The target was a bacterial DUF503 domain-containing protein.

Target sequence: MLIGILTVELFIPDSRSLKDKRAVVKGLKERLRHRFNVSVVETNYHELWQRTEIKFLMGGMSKKLLDSTFDSIVSFIANANNGSILGDYFIEVI

Starting antibody Fv, with heavy (HC) and light (LC) chains each numbered sequentially: VH: QVQLVQSGGGVVQPRRSLRLSCAASGFTFKYYKMHWVRQAPGKGLEWVAVIMRLSSVKYYADSVKGRFTVSRDNSKNTLYLQMNSLRAEDTSVYYCARQTVENGGSGSLLVRLATWGQGTLVTVSS VL: QPVLTQPPSASGSPGQRVTISCSGSSSKVDLNSVNWYQQLPGTAPKLLIYSASYRASGVPDRFSGSKSGTSASLAISGLQSEDEAVYYCAAKDAIQLGMWVFGGGTKLTVL

In silico complex, binder last:
């Protein structure tokens, strides 16, 4: 069994409070959990209004399928049109 | 051996087009985001564009937005910069660069442009 | 108005320590992401420091980077004649993700 981990940095430039950021992040996490069979966790920048880091975890038997799923997640985030902007991301397979 | 080999430069008249190429070897090209950075003669470095490993995600400097298009062909391990409506101020050496990203263990991503192509001169003159 | 500010020049004698600063507004750049590059004439930039303080592979330990408040610094100790070059800082844009912002460069002269 392989474990895939996707780490994504997001910026929310129009956010003016932690509440504003939480609304954007919560909505995005809900949409991603609905569409993909992944665990979704905010892992950094909890105190910043305009920045977050999100990790996605899933198990699988194929590196190709894990990579393909994470590419789809990144594409979904990039096209979410929810006030967030995709930053750097990193894919690991263990 | 990680390498980026550039081609496609030259002298061109204003309002014409050129396409630059950057051929990658020694690494799995499709896993890395790629950048273009330029340097006008005697001037500093200016970031131009990025294309993510997912080729639909691209960003541009304001100075080139609407005129330049970055693209990649992962089957040919090649990065491209299509430069349209060229202006005298686009005269520069153009570099391609590979970005690497890793988890630093402190909850931050470590990001760098470690590998650069040799540079390609583009001269826009009337 | 440049987003990242470097002094245009710096100088030192062989064996001395030289510090080059790079400052910017946290509303415009992420200073935790600062990279430092050395550029010799006619060549591509060479990465020295990334993420403010990590030394790139093969770079001598006399090159070091640090960050404090609104600025980052490159320090070169044991200055050598081959260190004469232009040095650039770069940082990620705080708003337009995926883009890098470069400082104007510092021409280091070894006396």
């Amino acid at each position: 069994m392989l474990i895939g981990i996707l780490t994504v940095e997001l910026f929310i430039p129009d956010s003016r409070s932690l509440k504003d950021k939480r609304a954007v992040v919560k909505g995005l996490k809900e949409r991603l959990r609905h569409r993909f069979n992944v665990s979704v966790v905010e892992t950094n920048y909890h105190e910043l209004w305009q920045r977050t880091e999100i990790k996605f975890l899933m198990g699988g038997m194929s590196k190709k399928l894990l990579d393909s799923t994470f590419d789809s997640i990144v594409s979904f985030i990039a096209n979410a049109n929810n006030g967030s902007i995709l930053g750097d991301y990193f894919i690991e397979v263990i | 051996q990680v390498q980026l080999v550039q081609s496609g430069g030259g002298v061109v008249q204003p309002r014409r087009s050129l396409r630059l190429s950057c051929a990658a070897s020694g690494f799995t090209f499709k896993y890395y985001k790629m950048h273009w950075v330029r340097q006008a003669p005697g001037k500093g470095l200016e970031w131009v564009a990025v294309i993510m490993r997912l080729s639909s995600v691209k960003y541009y400097a304001d100075s080139v937005k609407g005129r330049f298009t970055v693209s990649r062909d992962n089957s040919k391990n090649t990065l491209y910069l299509q430069m349209n409506s060229l202006r005298a101020e686009d005269t520069s050496v153009y570099y391609c660069a590979r970005q690497t990203v890793e988890n630093g263990g402190s909850g931050s991503l470590l990001v760098r442009l470690a590998t650069w192509g040799q540079g390609t001169l583009v001269t826009v003159s009337s | 108005q440049p987003v990242l500010t470097q002094p245009p020049s710096a100088s030192g004698s062989p064996g001395q320590r030289v510090t080059i600063s790079c400052s910017g507004s946290s509303s415009k750049v992420d200073l935790n992401s600062v990279n430092w590059y050395q550029q010799l004439p006619g060549t591509a930039p060479k990465l020295l420091i990334y993420s403010a303080s990590y030394r790139a592979s093969g770079v001598p330990d006399r090159f070091s980077g640090s960050k404090s408040g609104t600025s980052a610094s490159l320090a070169i100790s044991g200055l050598q004649s081959e260190d004469e070059a232009v040095y650039y800082c770069a940082a990620k844009d705080a708003i337009q993700l995926g883009m890098w912002v470069f400082g104007g460069g510092t021409k280091l002269t070894v006396l």

All structures and binding changes were computed by a prediction model, and none was measured in the laboratory.

## Lysine at HC 99

HC Q99->K, in CDR-H3, left predicted binding essentially unchanged. The glutamine had hydrogen-bonded to D88 on a target strand, and the lysine formed a salt bridge with the same residue. Charge pairing offered no evident advantage over the neutral bond, and the starting design was retained.

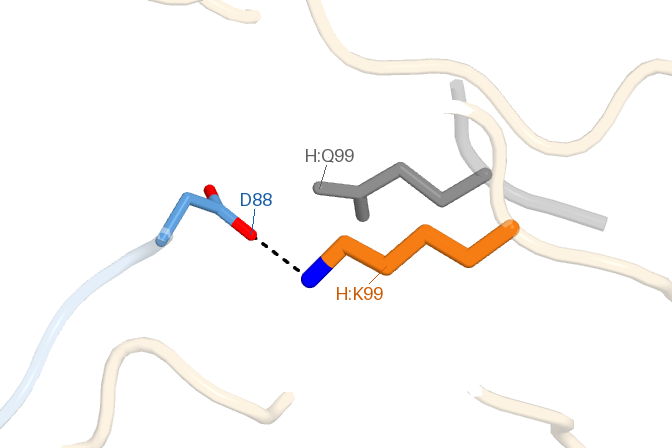
HC Q99->K beside target D88, with the old side chain in gray, the new one in orange and the target in blue. In every panel, a dashed line is a polar contact in that particular model; the text follows the consensus of the predictions, so the two can differ.

## Three changes in CDR-H1 and CDR-H3

Computed binding also held steady with HC Y31->N + HC E102->M + HC G107->R, which was not kept. HC 31 lost its hydrogen bonds to target K63 and D67, and HC 107 its backbone bond to target N44. Meanwhile, the methionine packed against target F90, which the glutamate had only grazed. The gain may have offset the losses, or all may have mattered little.

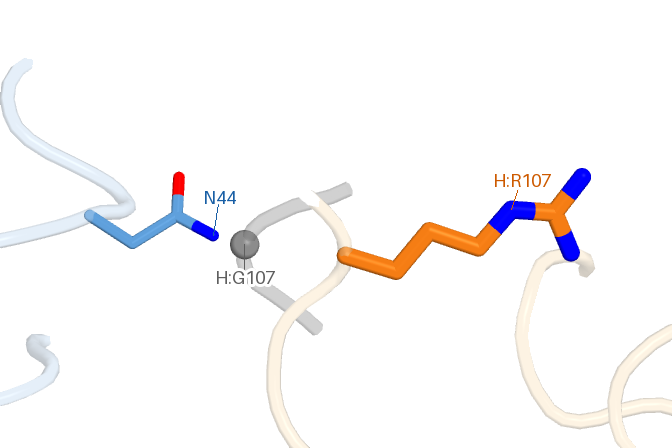
HC G107->R, shown with target N44.

## Asparagine at HC 53

The CDR-H2 mutation HC R53->N was neither favored nor disfavored by the calculation. The arginine had formed a salt bridge with target D71 and rested against target Y89. Asparagine gave up the bridge but kept the packing and added a hydrogen bond to that tyrosine, perhaps in compensation. Arginine stayed in the design.

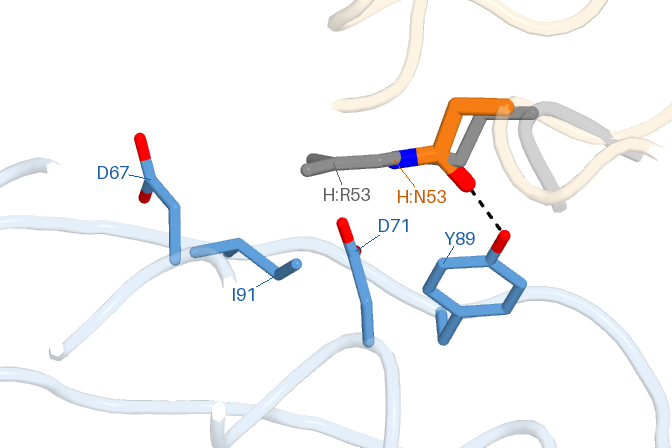
HC R53->N with target D67, D71, Y89 and I91.

## Glutamate at HC 111

Predicted binding was reduced by HC V111->E in CDR-H3, so valine was kept. It had packed against target D88, and a carboxylate placed there would probably be repelled. This remained an inference, because the mutant could not be positioned reliably on the target.

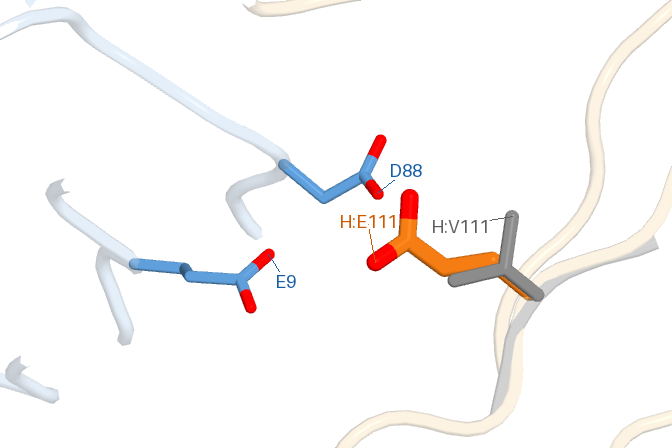
HC V111->E, overlaid on the earlier design's pose, with target E9 and D88.

## Two aromatic residues and a charge reversal

Computed binding went down sharply with HC Y59->F + HC V101->W + LC K92->D, and the mutant was dropped. Previously, HC Y59 in CDR-H2 had brushed target I85 and L86, HC V101 in CDR-H3 had packed against target F90, and LC K92 in CDR-L3 had formed salt bridges with target E9 and D88. Repulsion from those acids and crowding by tryptophan were both plausible, but the mutant's pose was uncertain and neither cause was isolated.

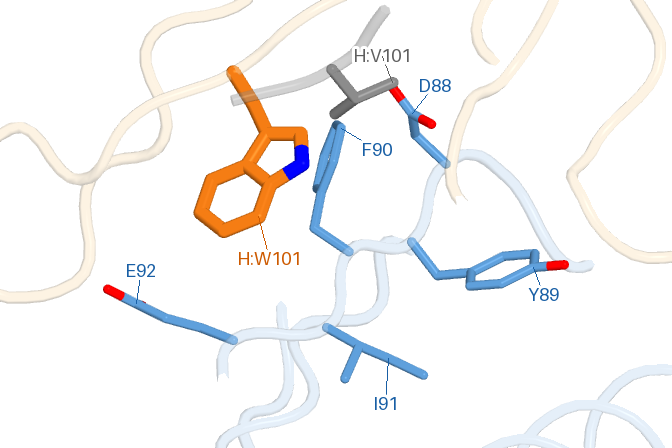
HC V101->W with target residues D88 through E92.

## Changes at HC 53, HC 54 and LC 92

The calculation disfavored HC R53->E + HC L54->Q + LC K92->I, which was set aside. The mutations removed positive partners for target D71, E9 and D88, and put a polar amide where leucine had lain against target V74 and S75. A poorer charge match was a reasonable explanation, although no dependable structure was available to support it.

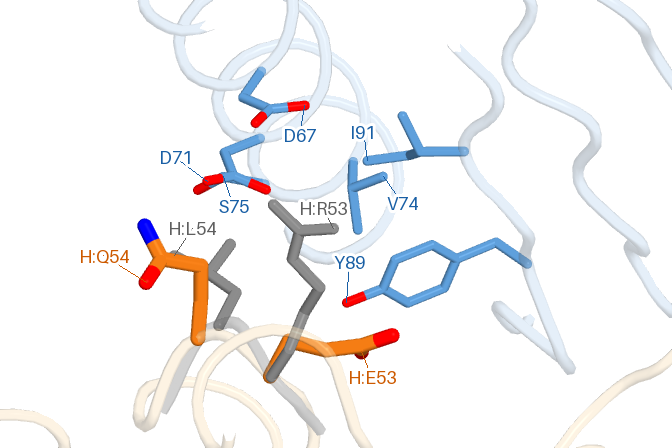
HC R53->E + HC L54->Q, overlaid on the earlier design's pose, with target D67, D71, V74, S75 and Y89.

## Valine at HC 54

HC L54->V, in CDR-H2, improved predicted binding and gave the best design so far. Valine preserved leucine's contacts with V74 and S75 on the target helix, added packing against target D71 and made a backbone hydrogen bond to target Y89. The neighboring HC R53 also gained a salt bridge to target D67. The shorter side chain probably let the loop settle closer.

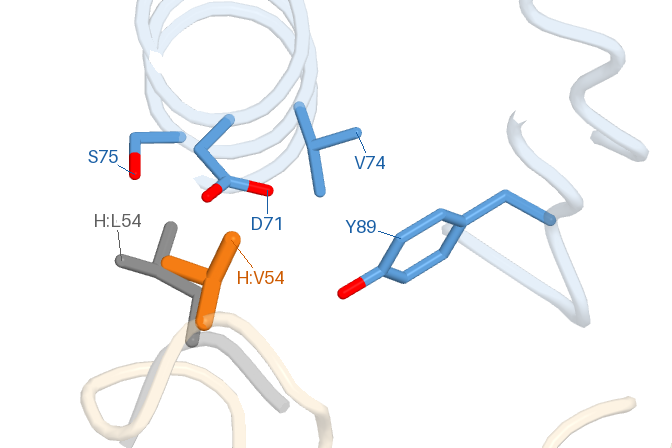
HC L54->V with target D71, V74, S75 and Y89.

## Aspartate at HC 33

With HC K33->D in CDR-H1, computed binding went up greatly, and the mutation was carried forward. The lysine had packed against target D88 and Y89 and formed a salt bridge with the former. Aspartate instead put a negative charge near that acid. Elsewhere, LC K92 lost its bridge to target E9 but was no longer close to the like-charged target R51. These mostly unfavorable-looking changes did not explain the gain.

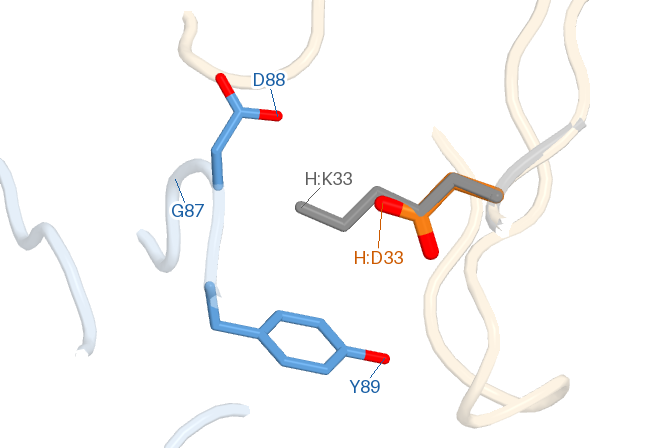
HC K33->D with target G87, D88 and Y89.

## Arginine at HC 99

Predicted binding was about the same after HC Q99->R, so glutamine remained. Arginine replaced the hydrogen bond to target D88 with a salt bridge and bonded to the backbone of target Y89. HC L109 gained contact with target F90, but HC G107 lost its bond to target N44 and LC L97 its packing against target F11. As with lysine, a positive charge here brought no net benefit.

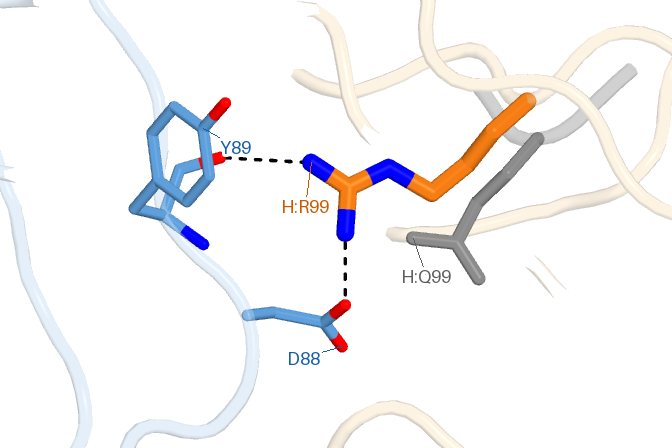
HC Q99->R with target D88 and Y89.

## Changes at HC 31, HC 57 and LC 97

HC Y31->L + HC V57->A + LC L97->E greatly reduced predicted binding and was discarded. It removed the tyrosine that had bonded to target D67, shortened a CDR-H2 side chain lying against target L86, and put a charge where the CDR-L3 leucine had met target F11. Loss of nonpolar packing may have contributed, but the model found no trustworthy arrangement for this mutant.

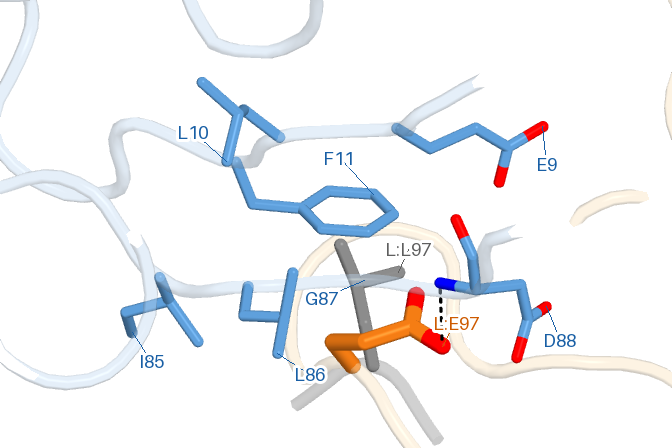
LC L97->E with target E9 through F11 and I85 through D88.

## Methionine at HC 53

The single mutation HC R53->M was strongly disfavored by the calculation and was not adopted. Methionine kept the backbone bond and packing with target Y89 and touched target I91, but lost the salt bridges to target D67 and D71. Asparagine had been tolerated here, though in an earlier design where arginine bridged only to target D71. The charge may have since become more important, or methionine may have lacked asparagine's polar compensation.

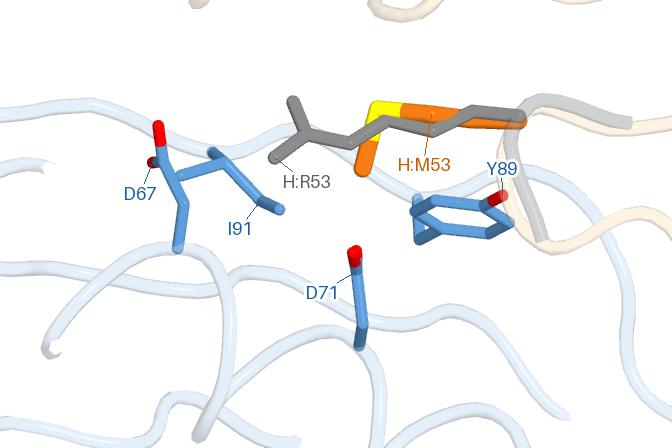
HC R53->M with target D67, D71, Y89 and I91.

## Two lysines and a tyrosine

For HC Y59->K + HC Q99->Y + LC L97->K, computed binding fell steeply, leaving the best design so far in place. HC 59 lost its hydrogen bond to the backbone of target L86, while HC V57 lost contact with that leucine and HC V54 its bond to target Y89. HC Y99 still bonded to target D88. LC K97 lay against target F11, I85, L86 and G87, a nonpolar patch where burying a charge was probably costly, though its share of the effect was unknown.

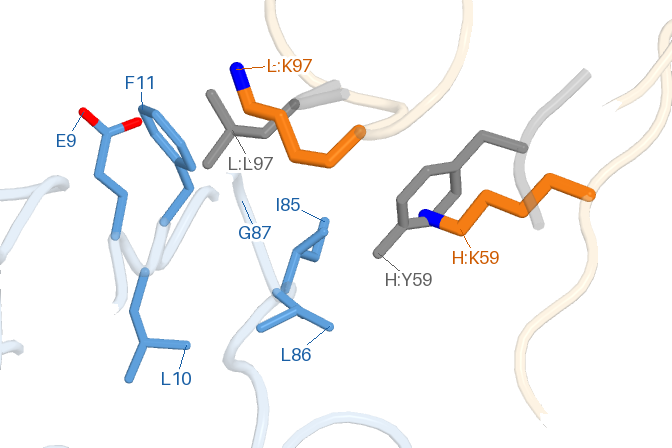
LC L97->K + HC Y59->K with target E9 through F11 and I85 through G87.

## Glycine at HC 108 and valine at LC 98

Predicted binding improved with HC S108->G + LC G98->V, and both mutations were kept. In CDR-H3, glycine, like serine, only skimmed target N44, Y45 and E53. In CDR-L3, valine turned a glancing contact with target G87 into packing, plausibly filling space beside a residue with no side chain. CDR-H2 contacts also shifted: HC M52 met target L86, HC V57 moved from there to target A78, and HC V54 let go of target S75 and Y89. Neither mutation could be credited alone.

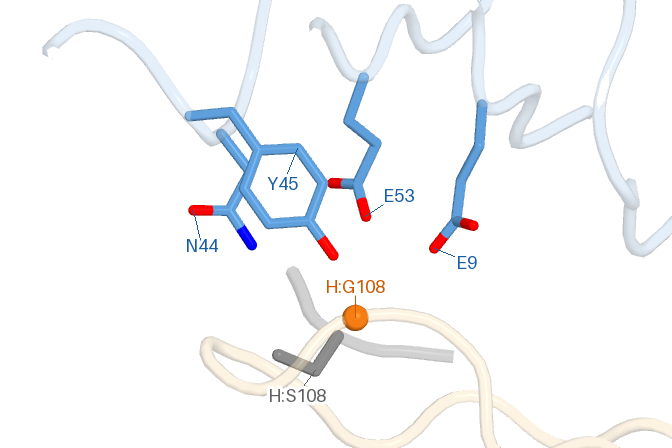
HC S108->G with target E9, N44, Y45 and E53.

## One change in each HC CDR

The calculation favored HC K30->R + HC V57->I + HC G105->S, making it the best design so far. Isoleucine extended valine's contact with target A78 to target V74 and L86, whereas neither HC R30 nor HC S105 touched the target consistently. Hydrogen bonds appeared from HC Y31 to target D67 and from HC N103 to target T7 and K55, while those from HC D33 to target Y89 and HC S106 to target N44 disappeared. Either added packing or indirect loop adjustment could have helped.

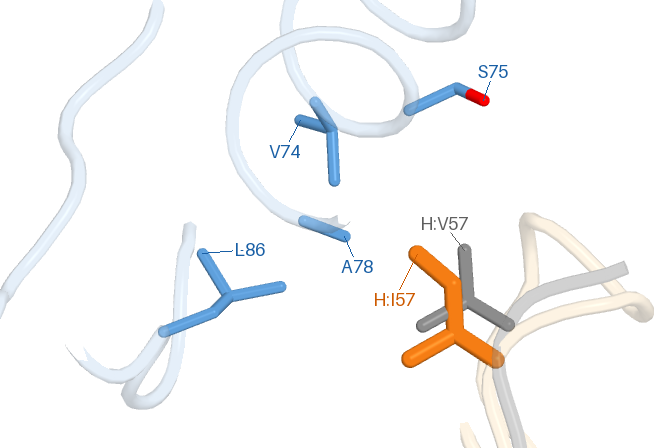
HC V57->I with target V74, S75, A78 and L86.

## Valine at HC 57

The reversion HC I57->V left computed binding about the same, and isoleucine was retained. Valine touched target A78 but no longer reached target V74 or L86. The extra packing therefore seemed dispensable, suggesting that the preceding gain owed more to HC R30, HC S105 or both.

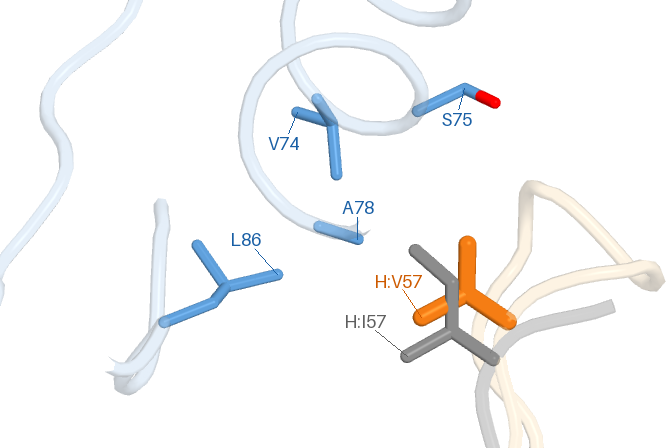
HC I57->V with target V74, S75, A78 and L86.

## The resulting design and the target's preferences

The best design overall carried HC K30->R + HC K33->D + HC L54->V + HC V57->I + HC G105->S + HC S108->G + LC G98->V, and its predicted binding was greatly improved over the start.

Final sequence: VH: QVQLVQSGGGVVQPRRSLRLSCAASGFTFRYYDMHWVRQAPGKGLEWVAVIMRVSSIKYYADSVKGRFTVSRDNSKNTLYLQMNSLRAEDTSVYYCARQTVENGSSGGLLVRLATWGQGTLVTVSS VL: QPVLTQPPSASGSPGQRVTISCSGSSSKVDLNSVNWYQQLPGTAPKLLIYSASYRASGVPDRFSGSKSGTSASLAISGLQSEDEAVYYCAAKDAIQLVMWVFGGGTKLTVL

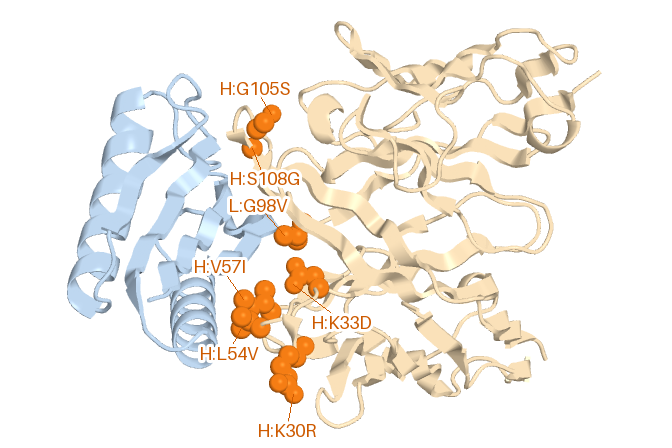
The final complex, with the target in pale blue, the binder in pale orange and side chains that differ from the start as orange spheres.

Along the target helix, the predictions favored arginine at HC 53, paired with target D67 and D71, and the compact valine over leucine at HC 54. Either valine or isoleucine served at HC 57. Over the target strands, the favored design placed aliphatic side chains: HC V101 on target F90, HC L109 and HC V111 around target D88, and LC L97 and LC V98 on the patch formed by target F11 and G87. Target D88 also had polar partners in LC K92 and HC 99, where glutamine did as well as a positive residue. At HC 33, aspartate was strongly preferred to lysine despite the nearby acid, so a modelled salt bridge was not by itself a reason to keep a residue.

The predictions argued against glutamate at HC 111 and methionine at HC 53. They also disfavored every mutant that removed the positive charge at LC 92 or introduced a charge at LC 97, although those changes were only examined alongside others.